# A Helical Minibinder Against a TLDc Domain-Containing Protein

A phenylalanine on one of the target's strands, grouped with two tyrosines, an isoleucine and another phenylalanine, gives this site its aromatic character. The target is a TLDc domain-containing protein from *Rhizophagus irregularis*, and the binder is a 70-residue miniprotein that meets it with two helices.

Target sequence: MERTLHGFIPLVRFYHIPSDVFFYKVLPYRKLLPKQLVYEITEYNMKDNLYYNFENIPYNFNLLYRASREGMDTKQFRNNCNNKGATIVITQVKGTNQIIGGYNPLVWDSSNSTKATTDSFIFSFADKKDINTAIIGRVKNTNSAIFCAGTLGPAFGPGADLYCTSGKQWKCSSQNHYYSINLPFRTFFAEDYEVFQVIKKQSIG

Starting binder sequence: MTIDEVKKLFEQLILAAYAVYQQRLRKKKDDDDDDDDDKKKIKEEYIKTLRSIYRLGHRLFREAWNKEQQ

In silico complex, binder last:
Amino acid sequence: MERTLHGFIPLVRFYHIPSDVFFYKVLPYRKLLPKQLVYEITEYNMKDNLYYNFENIPYNFNLLYRASREGMDTKQFRNNCNNKGATIVITQVKGTNQIIGGYNPLVWDSSNSTKATTDSFIFSFADKKDINTAIIGRVKNTNSAIFCAGTLGPAFGPGADLYCTSGKQWKCSSQNHYYSINLPFRTFFAEDYEVFQVIKKQSIG
Amino acid sequence: MTIDEVKKLFEQLILAAYAVYQQRLRKKKDDDDDDDDDKKKIKEEYIKTLRSIYRLGHRLFREAWNKEQQ
């Protein structure tokens, strides 16, 4: 009797599992579950659950580098950010509320090589206070998603689509060679930029 | 978009929004201004942003779900 009850408990509890467990560990296997159940639990987690609010986000962000404090030279970026795992880069366009940035799930180093990933992205907010101005550029050419140059700051693709050539000067491409995004500038100067280490919290399954 | 692509976009938007929120909070602390009203406003704007992301994600999920069932 106990062994039979233990066999059915996971199915009964789908409505009570945390959203991150559902999205990462259950949803990929959705073909093994009743379609209506998958739909209802996904609706519940998307509509009524604040999984990604400021208290429940499954990541810790540690500031590694702020160009205005640590020095604007790309050498200072590499000194502070090399070999620190996954990072997110946030650049404020000088004299505006515009944000341009990117997520590197791998690493920065000085290998002078490209690194492959399906999970990096570039983002832009024309107004950092308004999600309706947000643009996400997912990686298109996965084999060249991250460029770890010995002379550059952060680089999302080799020579395009977004990279830092000096402490305050950034370059963009309107040709979207490596990422599916059209940025409105060919170059821009940063008011400042910051690099955060992104560490996944270990408190959930 | 597939369900997996919608999920990925949803997570990317949340991650970007949270990063901007953290940057705004850290700059407010660095100004040596302990104005709790400013921090509260930044938090409220972030929460509004999250709700907008959820609304978008929910709409895109429904569209992707309907396509997968066809």
């Amino acid at each position: 009797m106990e062994r039979t009850l233990h066999g059915f408990i996971p199915l009964v509890r789908f409505y009570h599992i945390p959203s991150d467990v559902f999205f990462y560990k259950v949803l990929p296997y959705r073909k093994l579950l009743p379609k209506q159940l998958v739909y209802e639990i996904t609706e519940y987690n998307m509509k009524d659950n604040l999984y990604y609010n400021f208290e429940n986000i499954p990541y810790n962000f540690n500031l590694l580098y702020r160009a205005s404090r640590e020095g604007m030279d790309t050498k200072q970026f590499r000194n502070n950010c090399n070999n620190k795992g996954a990072t997110i880069v946030i650049t404020q366009v000088k004299g505006t509320n515009q944000i341009i940035g990117g997520y590197n799930p791998l690493v920065w180093d000085s290998s002078n090589s490209t690194k492959a990933t399906t999970d990096s992205f570039i983002f832009s907010f024309a107004d950092k206070k308004d999600i309706n101005t947000a643009i996400i550029g997912r990686v298109k050419n996965t084999n060249s998603a991250i460029f770890c140059a010995g002379t550059l700051g952060p680089a999302f693709g080799p020579g395009a689509d977004l990279y830092c050539t000096s402490g305050k000067q950034w370059k963009c491409s309107s040709q979207n060679h490596y990422y599916s995004i059209n940025l409105p500038f060919r170059t821009f100067f940063a008011e400042d930029y910051e690099v955060f280490q992104v560490i996944k919290k270990q408190s959930i399954g | 978009m597939t369900i997996d692509e919608v999920k990925k976009l949803f997570e990317q938007l949340i991650l970007a929004a949270y990063a901007v929120y953290q940057q705004r909070l850290r700059k407010k602390k660095d100004d040596d201004d302990d104005d709790d009203d400013d921090k509260k406003k930044i938090k409220e704007e972030y929460i509004k942003t999250l709700r907008s992301i959820y609304r978008l994600g929910h709409r895109l999920f429904r569209e992707a779900w309907n396509k997968e069932q066809q």

All structures and binding outcomes here are computational estimates, and none has been measured. Mutations are always in the binder, and each variant is built on and compared with the working design, the best one so far.

## Helix 1 and the aromatic surface

Asparagine in place of Ala16 is predicted to impair binding severely. The alanine rests against the target's Phe123, whereas the variant has no reliable bound arrangement. A larger, polar amide probably fits poorly where a methyl group meets an aromatic ring.

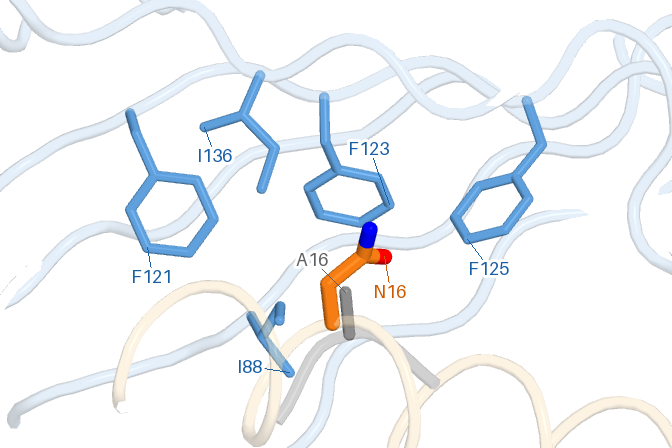
Asparagine (orange) in place of Ala16 (gray), with target residues in blue, including Phe121, Phe123 and Phe125. Throughout, dashed lines are the polar contacts of just the one model drawn; some don't hold up in repeat predictions, and the text doesn't count them.

Glutamine in place of Glu11 leaves predicted binding about the same. The glutamate touches and hydrogen-bonds to the target's Tyr24, while glutamine finds no lasting partner. That bond appears dispensable, and the starting design stays.

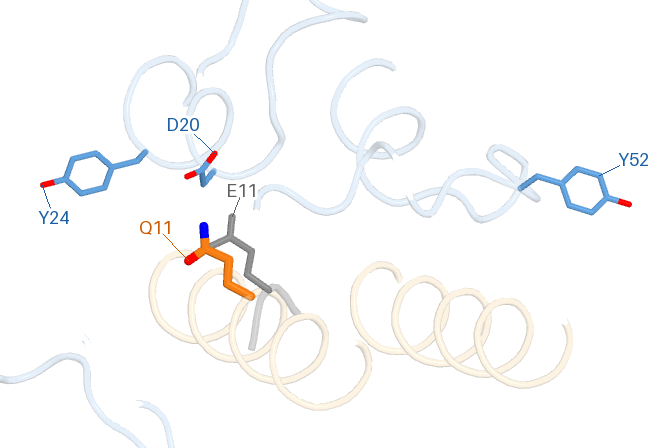
Glutamine in place of Glu11, near the target's Asp20, Tyr24 and Tyr52.

Arginine in place of Ala19 is predicted to destabilize the complex greatly. Alanine sits among the target's Phe61, Ile88 and Ile90, and with arginine the binder cannot be placed with confidence. This hydrophobic patch likely offers neither room for a long side chain nor a partner for its charge.

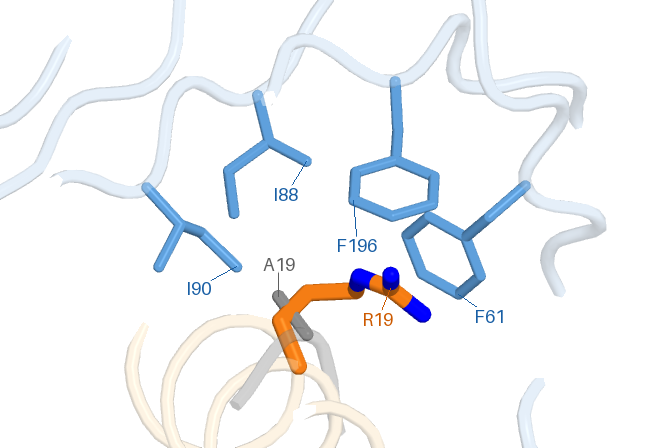
Arginine in place of Ala19, among the target's Phe61, Ile88, Ile90 and Phe196.

Lysine in place of Gln12, together with aspartate in place of Arg62 on helix 2, is predicted to impair binding sharply. Gln12 lies against the target's Phe121, Ile136 and Arg138, while Arg62 only grazes the target's Tyr39 and Glu43. No dependable complex emerges. Each mutation could bring like charges together, lysine by Arg138 and aspartate by Glu43, but their effects cannot be separated.

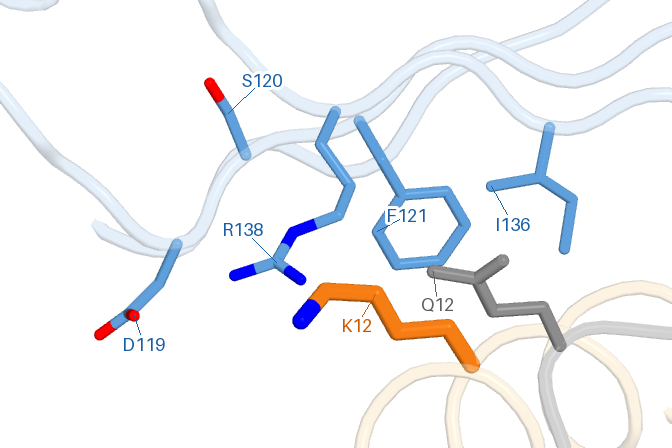
Lysine in place of Gln12, beside the target's Phe121, Ile136 and Arg138.

Histidine in place of Leu15 is predicted to destabilize the complex markedly. Leucine nestles among the target's Tyr59, Phe61, Ile88, Tyr103 and Phe121, and the variant's position on the target is uncertain. A flat, polar ring is presumably a poor substitute for branched hydrocarbon in this cluster.

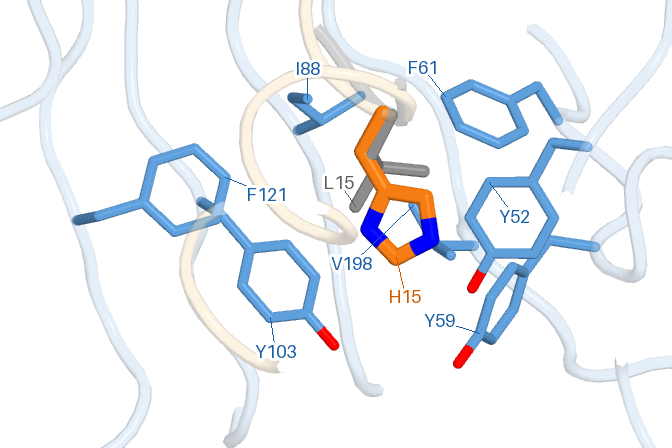
Histidine in place of Leu15, with the target's Tyr59, Phe61, Ile88, Tyr103 and Phe121.

## Contacts along both helices

With leucine in place of Ile14 on helix 1, predicted binding hardly moves. Isoleucine's contact with the target's Tyr52 gives way to a faint one with its Ile57. Elsewhere the binder gains hydrogen bonds and loses packing at Ala19, changes that may offset each other. Ile14 stays.

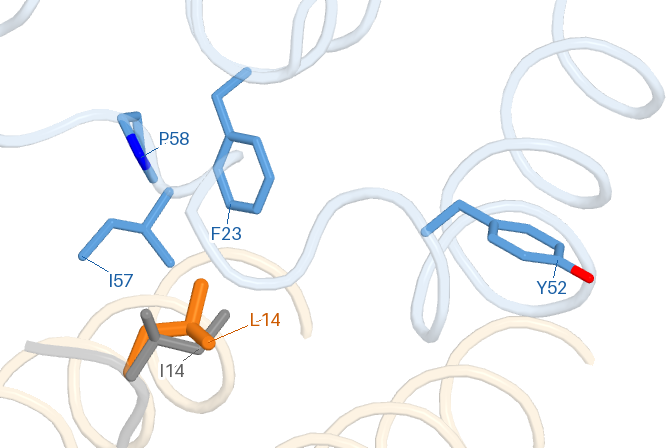
Leucine in place of Ile14, near the target's Tyr52 and Ile57.

Glutamine in place of Leu50 on helix 2 is predicted to be neutral and is not kept. Both side chains lean on the target's Asn53, a polar neighbor that seems to accept either hydrocarbon or an amide.

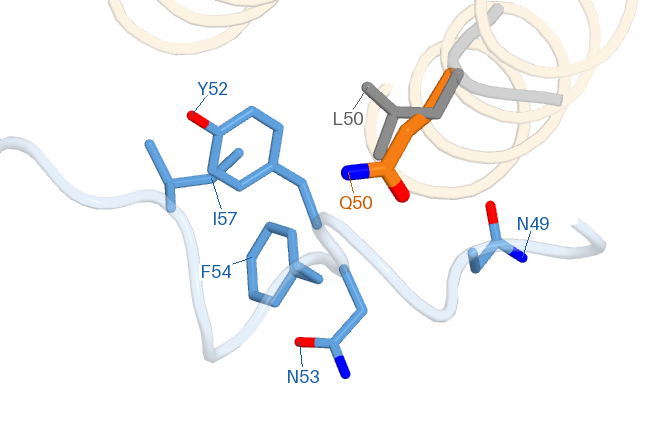
Glutamine in place of Leu50, beside the target's Asn53 and Phe54.

Valine in place of Glu5, early in helix 1, has little effect on predicted stability. Either residue merely brushes the target's Arg138, so the glutamate's charge probably contributes little. The working design is unchanged.

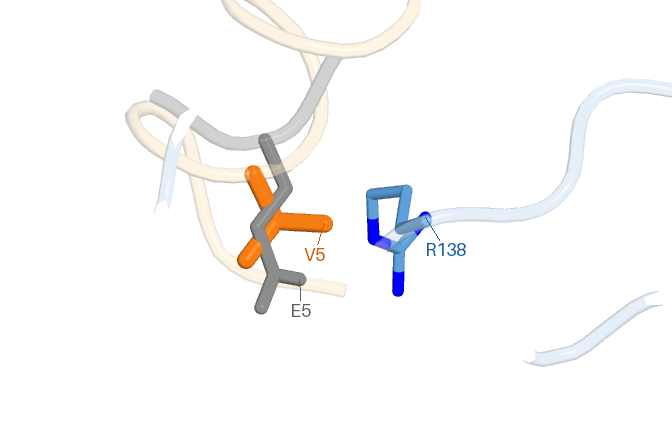
Valine in place of Glu5, with the target's Arg138.

Glycine in place of Asp30 on helix 1 and glutamate in place of Lys43 on helix 2 together leave predicted binding much as it was. Asp30's salt bridges to the target's Arg66 and Arg69 disappear, as does Lys43's contact with the target's Phe54. These may count for little, or new contacts from the binder's Val20 and Gln23 may compensate. Neither mutation is kept.

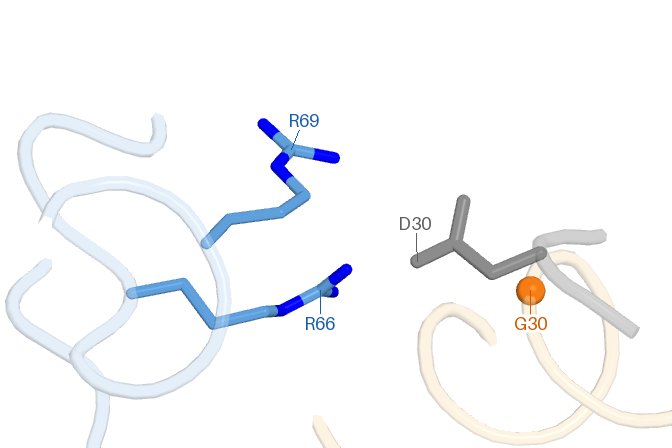
Glycine in place of Asp30, with the target's Arg66 and Arg69.

## The first half of helix 1

Arginine in place of Ala16 is predicted to impair binding drastically. Alanine's fit against the target's Phe123 is replaced by no convincing arrangement at all. Since asparagine behaves the same way, this position probably needs a small, nonpolar side chain.

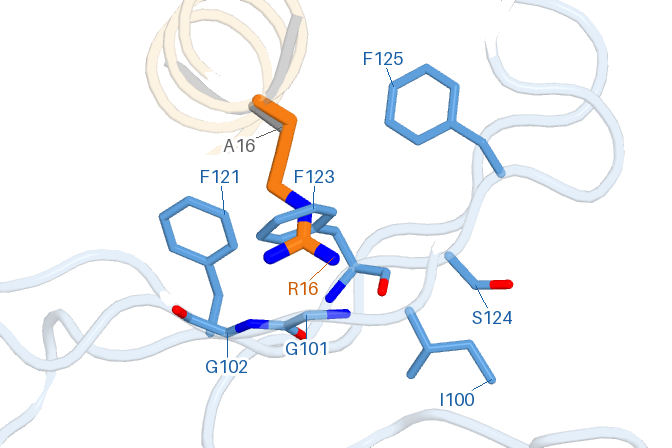
Arginine in place of Ala16, laid onto the working design's pose, near the target's Phe121, Phe123 and Phe125.

Serine in place of Leu13 is predicted to improve binding, and this variant becomes the working design. Serine still touches the target's Ile136, as leucine did. Elsewhere, the binder's Gln23 gains a hydrogen bond to the target's Glu194 and contact with its Phe196, and the binder's Arg62 forms a salt bridge with the target's Glu43, though binder residues Glu11 and Gln12 lose some packing. The smaller side chain may let the helices settle differently.

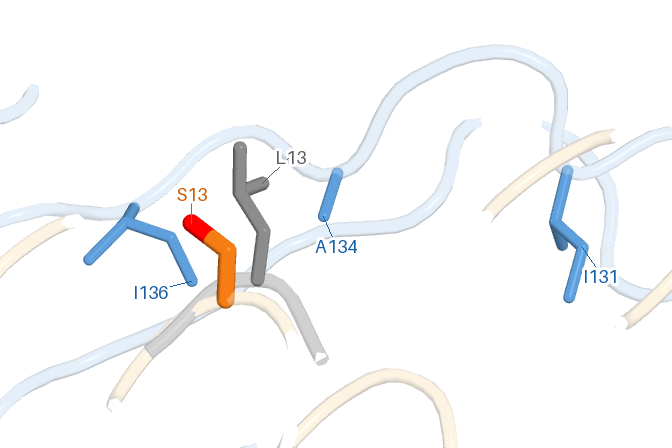
Serine in place of Leu13, beside the target's Ile131, Ala134 and Ile136.

Tyrosine in place of Ile3 is predicted to destabilize the complex. The ring keeps isoleucine's contact with the target's Arg30 and also reaches its Leu27. Among other shifts, however, the binder's Asp4 loses its salt bridge to Arg30, and its Gln23 loses the bond to the target's Glu194. The added bulk may disturb how the helix sits, and Ile3 stays.

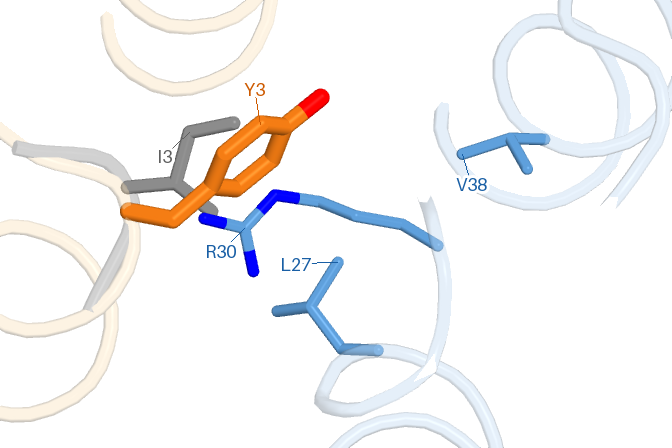
Tyrosine in place of Ile3, near the target's Leu27, Arg30 and Val38.

Asparagine in place of Tyr18 is predicted to stabilize the complex and joins Ser13 in the working design. Tyrosine touches the target's Ile57 and Phe61, while asparagine here keeps only Ile57. Other contacts are lost and none is gained, so the contacts do not explain the improvement.

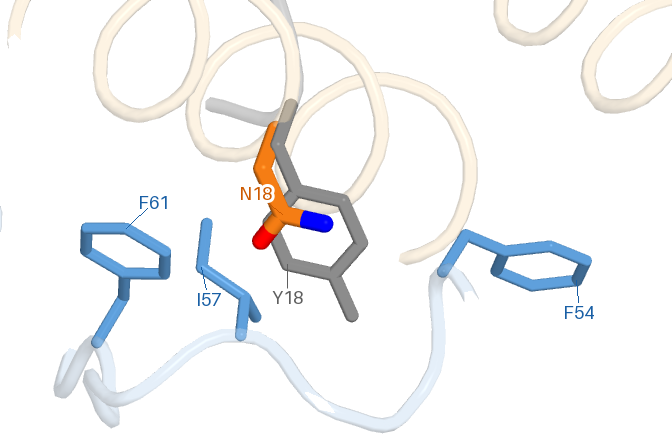
Asparagine in place of Tyr18, with the target's Phe54, Ile57 and Phe61.

Tyrosine in place of Lys8 is predicted to impair binding greatly. Lysine forms a salt bridge with the target's Asp119 and a hydrogen bond to the backbone of its Thr118. Tyrosine bonds to the target's backbone at Asp119 and Ser120 and touches its Arg138, but carries no charge. The lost charge pair is a likely cause, and Lys8 remains.

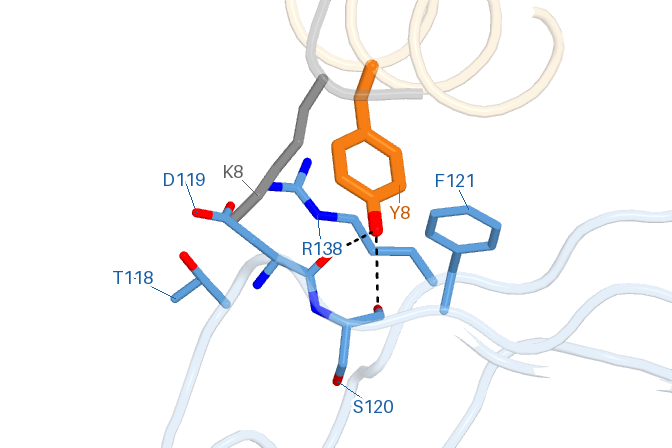
Tyrosine in place of Lys8, beside the target's Thr118, Asp119, Ser120 and Arg138.

## Helix 2 and the later turns of helix 1

Alanine in place of Ser52 on helix 2 makes no appreciable difference to predicted binding and is not adopted. Serine rests on the target's Thr133, while alanine just skims its Asn132. The hydroxyl seems unnecessary here.

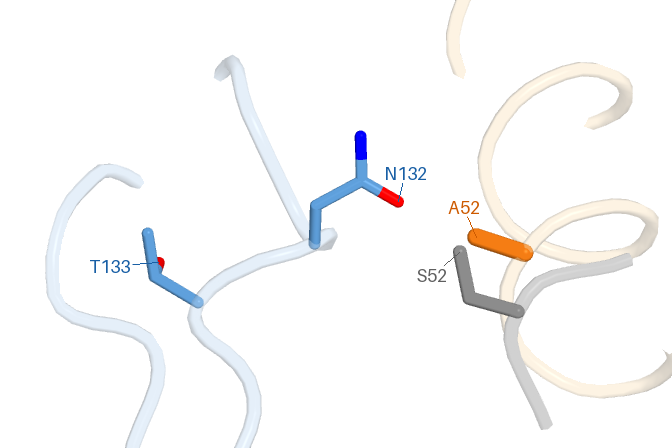
Alanine in place of Ser52, near the target's Asn132 and Thr133.

Asparagine in place of Gln23 on helix 1 is predicted to destabilize the complex severely. Both amides touch the target's Ile90 and hydrogen-bond to its Glu194, but only glutamine also lies closely against Glu194 and Phe196. Asparagine is one methylene shorter, which suggests that reach matters even when the hydrogen bond survives. Gln23 is retained.

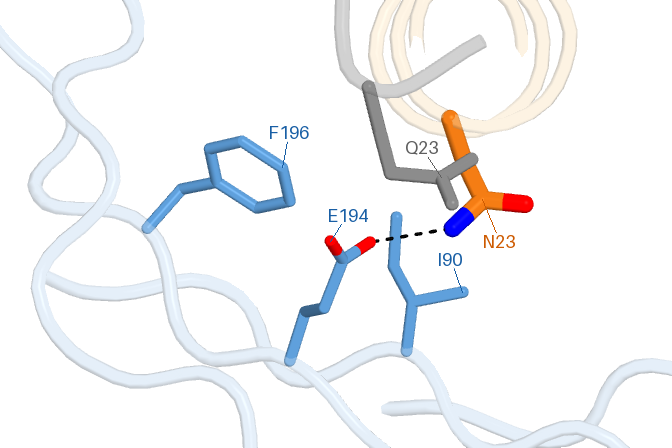
Asparagine in place of Gln23, with the target's Ile90, Glu194 and Phe196.

Arginine in place of Lys27 on helix 1, combined with serine in place of Gly57 on helix 2, is predicted to improve binding. Lysine pairs with the target's Asp192, while arginine's broad charged group bridges both Asp192 and Glu194, despite approaching the target's positive Arg66. Serine, like glycine, scarcely reaches the target's Met46, though it may steady the helix. Either mutation could be responsible, and both are carried forward.

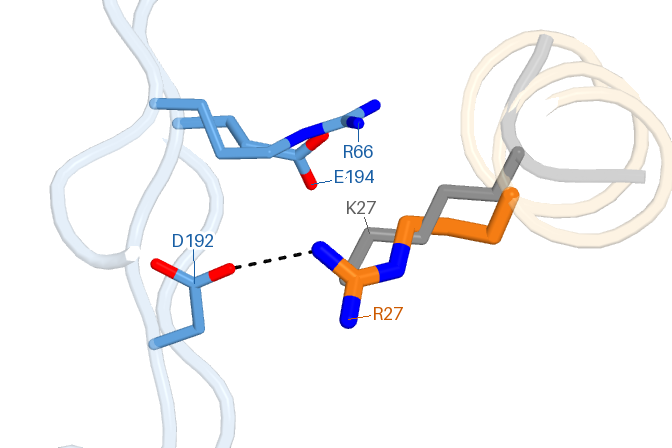
Arginine in place of Lys27, among the target's Arg66, Asp192 and Glu194.

Methionine in place of Glu5 on helix 1, with serine in place of Glu68 near the end of helix 2, is predicted to impair binding heavily. Position 5 still only brushes the target's Arg138, but serine gives up Glu68's packing and salt bridge with the target's Arg30. The binder's Asn18 and Tyr46 also lose hydrogen bonds to the target's Asn53. Valine's earlier neutrality at position 5 makes the loss of Glu68 the likelier cause, although neither mutation is tested alone.

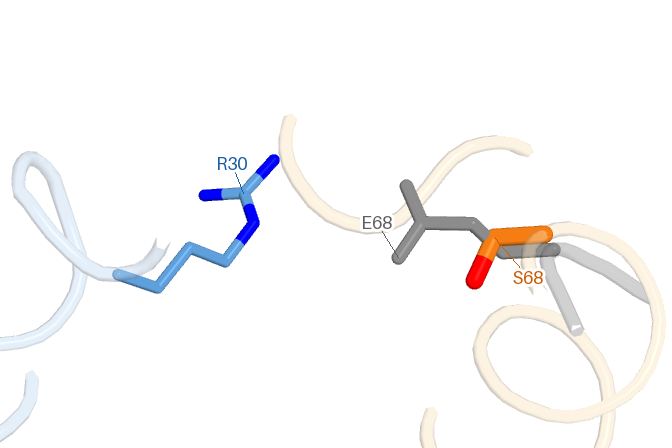
Serine in place of Glu68, beside the target's Arg30.

## The interface as a whole

The best design carries serine in place of Leu13, asparagine in place of Tyr18, arginine in place of Lys27 and serine in place of Gly57. Together they are predicted to improve binding greatly over the start.

Final binder sequence: MTIDEVKKLFEQSILAANAVYQQRLRRKKDDDDDDDDDKKKIKEEYIKTLRSIYRLSHRLFREAWNKEQQ

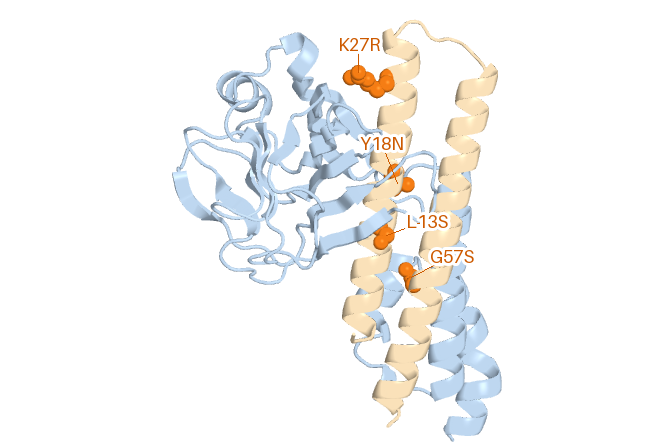
The final complex, with the target pale blue, the binder pale orange and the side chains that differ from the start as orange spheres.

The predictions favor a binder whose first helix presents a closely fitted nonpolar face to the target's strands: leucine at 15 for the aromatic cluster, and side chains as small as alanine at 16 and 19. Around this core they favor lysine at 8 for the target's Asp119, and the full length of glutamine at 23 for the target's Glu194 and Phe196. Paired mutations give more tentative support to the binder's Gln12, Arg27, Ser57, Arg62 and Glu68.

Bulk is not always rewarded, since the smaller, polar serine and asparagine are preferred at binder positions 13 and 18. Positions 11, 14, 30, 43, 50 and 52 tolerate the replacements tried, and position 5 accepts valine. The predictions argue against larger polar or charged residues at 16 and 19, histidine at 15, tyrosine at 3 or 8, and a shorter amide at 23.